Interviewer: What surface does this minibinder cover?

Designer: A face of the ribonuclease P protein component from Cytophagales, where strands, helices and loops present hydrophobic patches among many lysines and arginines. All structures and binding effects here come from computation, not measurement.

Interviewer: The target sequence is: MKFGFPVTERLKSKKIIQSLFPKGKDAFVYPIKVKYILHPTPSNTPPQVLFTVPKRTFKRAVDRNAIKRLLKEAYRLNKHLLHDEAGSYKIAYIAFVYIAKEKLPFDTIERKTISVFERLKG

The starting binder is: MTNQEVLESLSDDQAEELVDSVWDAVMTDIEEYLAEYGMTFDEAYADPAFLEFEREAYEKHFELGLSELQ

Modelled complex:
Amino acid sequence: MKFGFPVTERLKSKKIIQSLFPKGKDAFVYPIKVKYILHPTPSNTPPQVLFTVPKRTFKRAVDRNAIKRLLKEAYRLNKHLLHDEAGSYKIAYIAFVYIAKEKLPFDTIERKTISVFERLKG
Amino acid sequence: MTNQEVLESLSDDQAEELVDSVWDAVMTDIEEYLAEYGMTFDEAYADPAFLEFEREAYEKHFELGLSELQ
């Protein structure tokens, strides 16, 4: 099975980008902060996703891009945890904010991504 | 030009860049808040007052970020 991250799953809506963090629901497992908005009813539409890495913590673009790639990889491999057995998704929009001041290894980022997803179920 | 008009004029890459810059500023405010109240991140994200502070910080810095692009 291929774990893709197609363009249709990228969060691009300017209106949603502006409102997601003030209005969205919270979940947090260090170093990952998540903001999300639910579908009104579970939907076959997968979530639209945004990844944010603050620039002040990582001044070099190559480091920020590397962290974004690790976040995206952890998401791609584990997004199946966000749908029920019928393939319906509760989450419509979700954003990840990386708050650690150091680049953590992929295994840690993936474990924490899974942990934050378990909180979204529960 | 209004901030809403600026926002809608941004490319996808510019909007992503704006969000990264906004979170830069928000994280500075968060760190000051945590230091002032002696909180860990875990304690803060379980606290409704902190969550309101974060929401307000994001709204403030998003508006400022749009204004600076004019």

The first variant combines D20L and Y58W. Binder D20 touches target K55 and pairs with K68; binder Y58 contacts target F21 and P22 and hydrogen-bonds to I17's backbone. Does binding survive intact?

Designer: No, it is predicted to weaken sharply. Both keep their packing but lose their polar bonds. Removing an acid from this basic patch may be costly, though either mutation could be responsible.

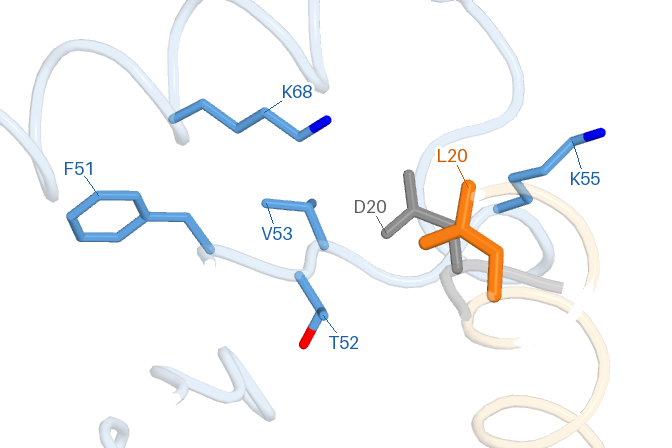
D20L near target T52, K55 and K68, with the old side chain gray, the new orange and target residues blue. These views use one predicted model apiece and draw its polar contacts as dashes; the text follows the consensus of the predictions, so the two can differ.

Interviewer: Binder L7 rests against target K14 and Q18, while binder E54 pairs with target K33, close to D26. Evaluate L7N with E54W.

Designer: Predicted affinity falls steeply. The binder shifts, N7 only grazes target K14, and W54 meets target F21 and P22. Lost packing and a lost salt bridge may both contribute.

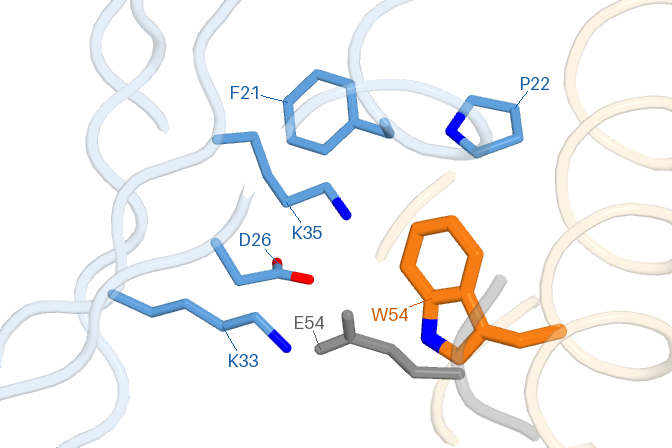
E54W among target F21, P22, D26 and K33.

Interviewer: Binder D12 pairs with target K12, and binder E59 touches target P22. With D12E and E59Q, is binding stronger or weaker?

Designer: Neither; about equal in the prediction. Both contacts persist, as suits such conservative substitutions.

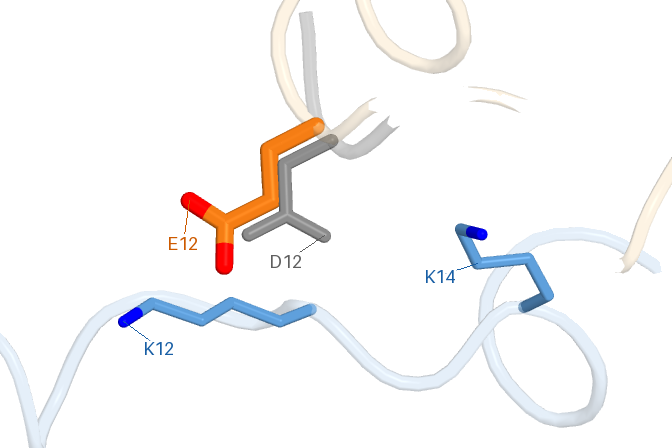
D12E beside target K12 and K14.

Interviewer: Binder E16 pairs with target K68; binder D24 lies along target P54, K55 and R56, hydrogen-bonding to R56's backbone. Might E16D with D24R weaken binding?

Designer: Yes, the prediction is far weaker. No reliable pose emerges, so contacts cannot explain it, though arginine could be repelled by that basic loop.

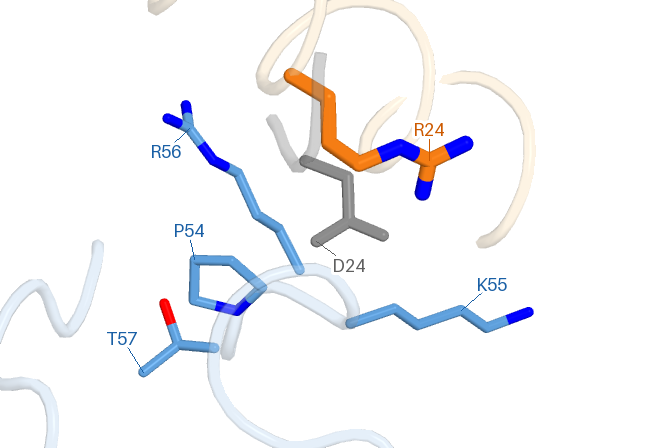
D24R by target P54, K55 and R56.

Interviewer: Binder F50 has no consistent contact, while Y58 meets target I17, F21 and P22. Does binding survive F50A with Y58F?

Designer: Yes, and it is predicted to improve, making this the running best. F58 keeps target F21 and P22, so the hydrogen bond to I17 appears dispensable. Binder E54 also gains a salt bridge to target K35. Neither mutation can take sole credit.

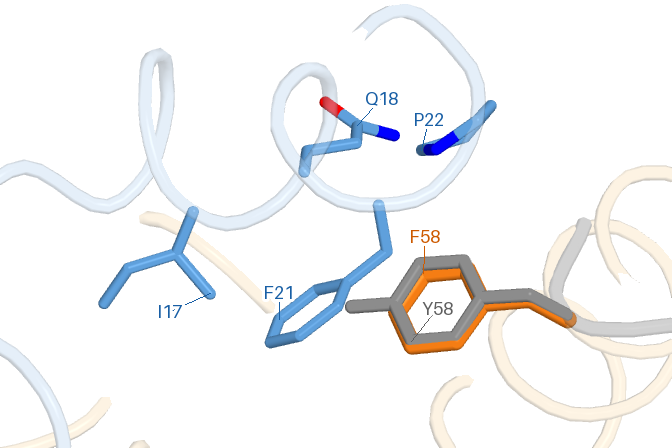
Y58F near target I17, F21 and P22.

Interviewer: On that background, evaluate W23L. Binder W23, in the second helix, nestles against target F21, K33, T52 and V97.

Designer: Computed affinity decreases. Leucine touches target T52, P54 and V97 but loses F21 and K33, probably being too short to span the patch.

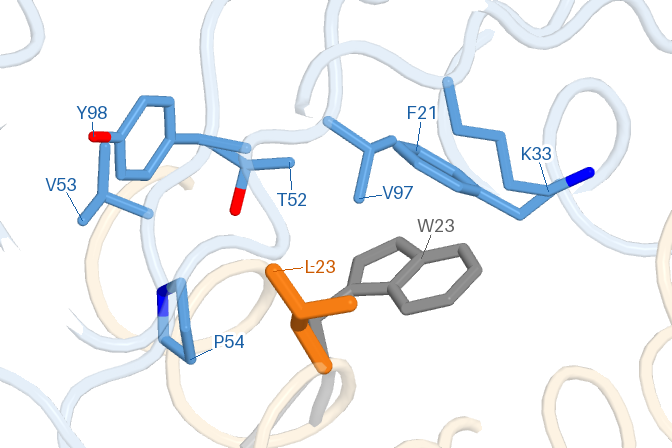
W23L amid target F21, K33, T52, P54 and V97.

Interviewer: W23M replaces the same tryptophan, and E59I changes a binder contact with target P22. Together, stronger or weaker?

Designer: About equal, as modelled. M23 reaches target F21 and V97, and I59 keeps target P22. Flexible methionine may preserve a useful F21 contact that leucine misses.

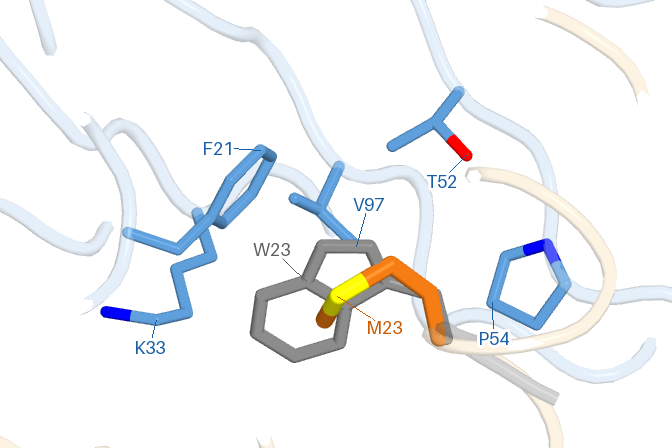
W23M with target F21, T52 and V97.

Interviewer: I wonder whether D24G weakens binding, given that aspartate's contacts with target P54, K55 and R56.

Designer: Not weaker; predicted to be far stronger, in fact, and it joins the running best. Glycine hardly meets the loop, but binder D20 gains hydrogen bonds to target T52 and K55's backbone, and binder E17 pairs with target R64. Removing the side chain plausibly lets the helix seat better.

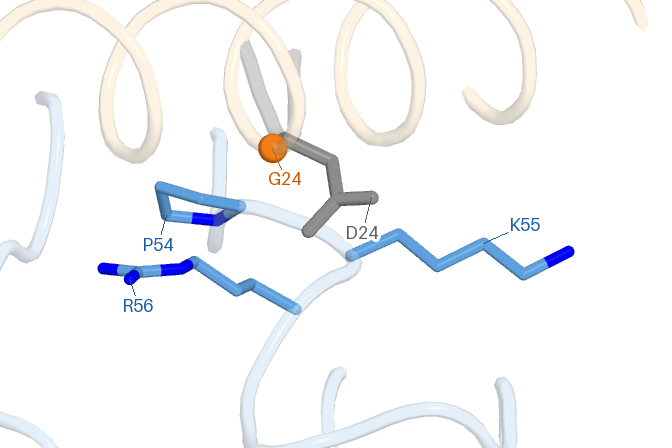
D24G alongside target P54, K55 and R56.

Interviewer: Binder W23 now contacts target F21, T52, P54 and V97. Does binding survive W23S intact?

Designer: No, modelled binding weakens. Serine hydrogen-bonds to target T52 and touches P54, which apparently cannot replace covering F21 and V97.

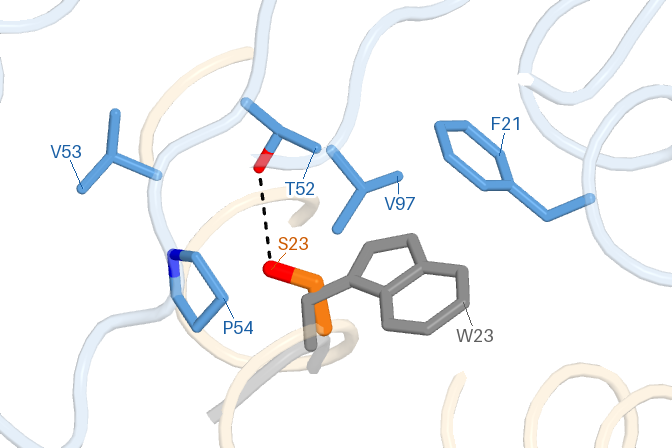
W23S among target F21, T52, P54 and V97.

Interviewer: Binder D12 pairs with target K12, and binder M27 lies against target P54, R56 and I99. What do D12Y and M27Y do to affinity?

Designer: It is predicted to decrease. Y12 touches target K12 without a salt bridge; Y27 hydrogen-bonds to target I99's backbone but leaves R56. Either loss could matter.

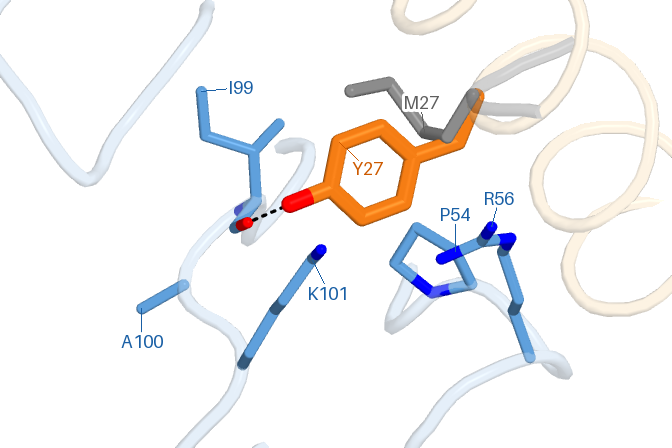
M27Y near target P54, R56 and I99.

Interviewer: E16D alone shortens the binder acid paired with target K68. Stronger or weaker?

Designer: Neither, by prediction. D16 scarcely reaches that lysine, so the bridge seems optional. This points to D24R in the earlier pair, although the background differs.

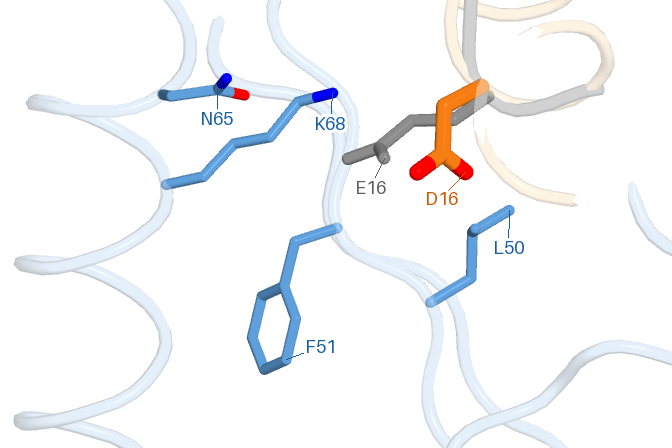
E16D near target L50, N65 and K68.

Interviewer: E16R reverses that same charge, and F41L changes a binder ring touching target F28 and I99. Is the combination weaker?

Designer: Not weaker, just equivalent in the prediction. R16 finds target L50, and L41 keeps both partners, suggesting that an aliphatic side chain can serve there.

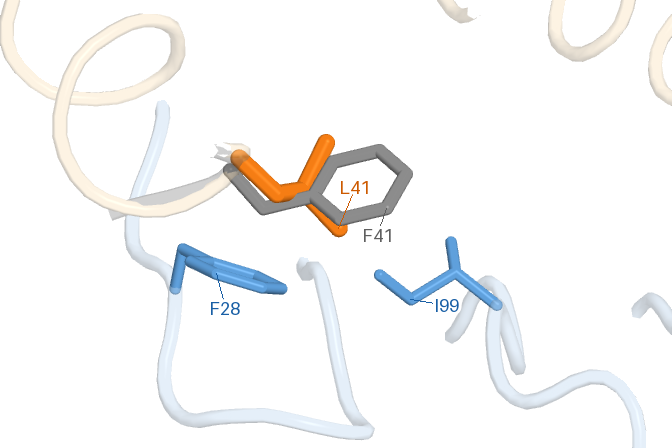
F41L beside target F28 and I99.

Interviewer: Binder E17 pairs with target K55 and R64; binder F58 covers target F21 and P22. Does binding withstand E17F with F58L?

Designer: No, it is expected to weaken. F17 touches target K55 but forms neither bridge, and L58 loses target P22. Lost charge pairing or the smaller side chain at 58 could explain it.

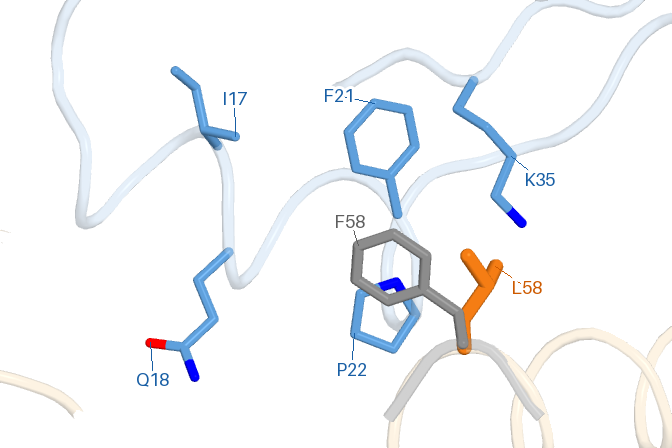
F58L facing target F21 and P22.

Interviewer: Binder E31 pairs with target R56 and K101, and binder F41 touches target F28 and I99. Evaluate E31T with F41Y.

Designer: No discernible effect on computed affinity. T31 hydrogen-bonds to target R56, and Y41 preserves the packing, so those salt bridges look replaceable.

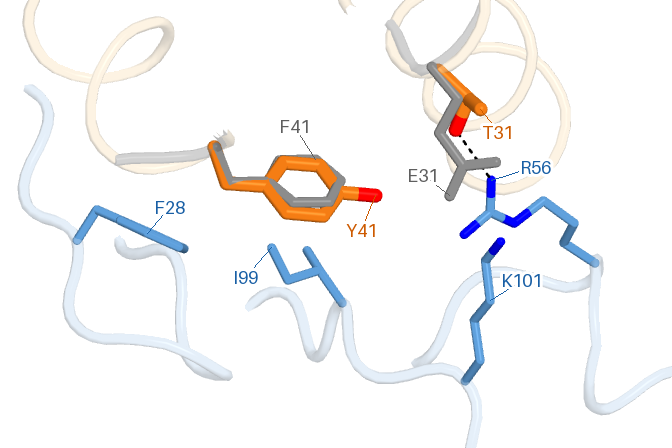
F41Y and E31T with target F28, R56, I99 and K101.

Interviewer: E17W alone replaces the binder's partner for target K55 and R64. Stronger or weaker?

Designer: About equal, as predicted, although tryptophan only brushes them. Since these bridges seem expendable, F58L becomes the likelier cause of the loss when paired with E17F.

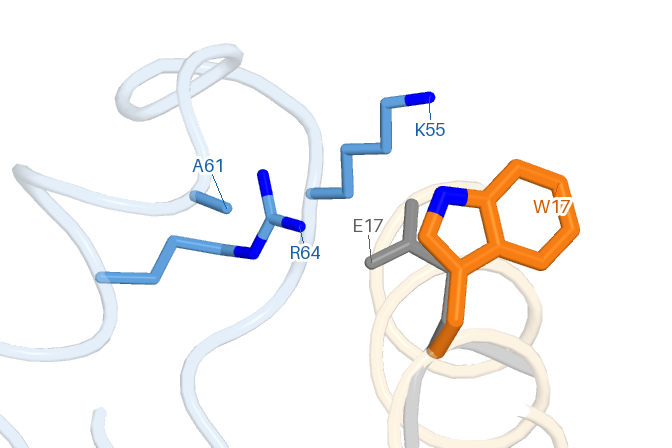
E17W near target K55, A61 and R64.

Interviewer: Binder L7 contacts target K14 and Q18, and binder Y45 contacts target F28 and K33. Would L7D with Y45D make a weaker binder?

Designer: Yes, much weaker in the prediction. The pose moves; D7 pairs with target K14 and touches K15 but leaves Q18, while D45 keeps only target F28. Acids apparently cannot stand in for this packing, though the two effects are not separable.

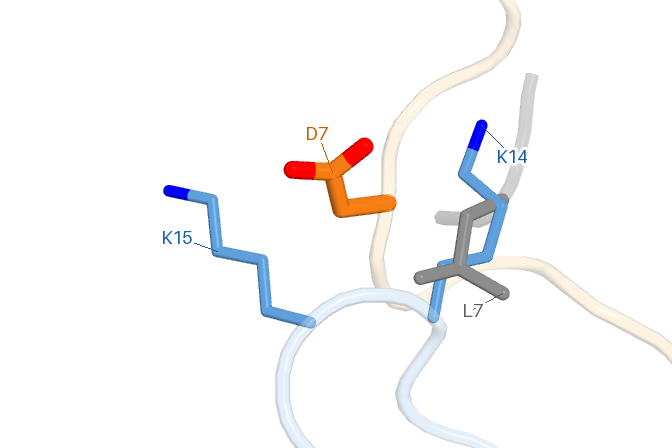
L7D beside target K14 and K15, with the old binder laid onto the new pose.

Interviewer: Binder G24 skims target P54, K55 and R56, and binder T28 just reaches that arginine. Does binding survive G24D with T28D?

Designer: No, predicted binding weakens. D24 again hydrogen-bonds to target R56's backbone, and D28 pairs with its side chain. However, binder D20 loses its hydrogen bond to target T52, and binder E16 and E17 lose bridges to target K68 and R64. That fits the idea that a side chain at 24 hinders seating.

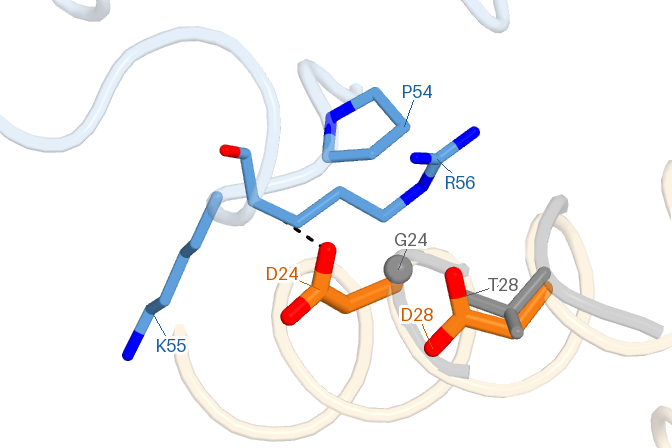
G24D and T28D along target P54, K55 and R56.

Interviewer: Which design is best overall?

Designer: The one carrying D24G, F50A and Y58F, predicted to bind far better than the start, with a confidently modelled interface. Its sequence is: MTNQEVLESLSDDQAEELVDSVWGAVMTDIEEYLAEYGMTFDEAYADPAALEFEREAFEKHFELGLSELQ

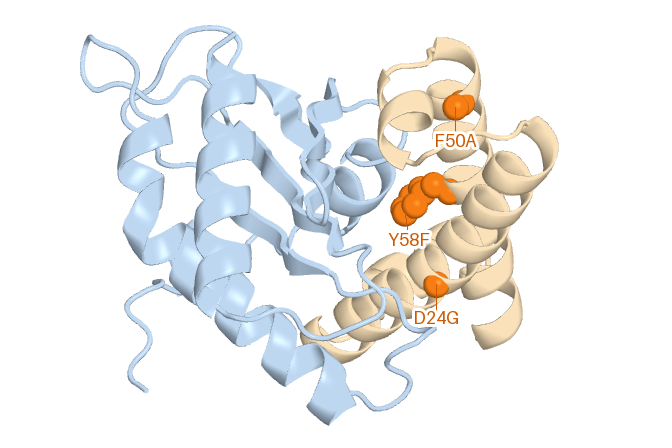
The final complex, with the target pale blue, the binder pale orange and side chains differing from the start as orange spheres.

Interviewer: What does this target want from a binder?

Designer: Most clearly, the predictions favor glycine at binder position 24, facing the target's P54 to R56 loop. Alongside it, binder D20 hydrogen-bonds to target T52 and the backbone of V53 and K55, and pairs with R64 and K68.

They also favor a long hydrophobic side chain at binder 23, tryptophan or perhaps methionine, reaching both target F21 and V97. Phenylalanine at binder 58, accompanied here by alanine at 50, covers target F21 and P22. Binder L7, D20, Y45 and E54 are worth keeping, though that evidence comes from paired mutations.

Binder positions 16, 17, 31 and 59 tolerate change, and 41 accepts leucine or tyrosine. Avoid leucine or serine at 23, charged side chains at 24, and trading packing residues for acids merely because the target is basic.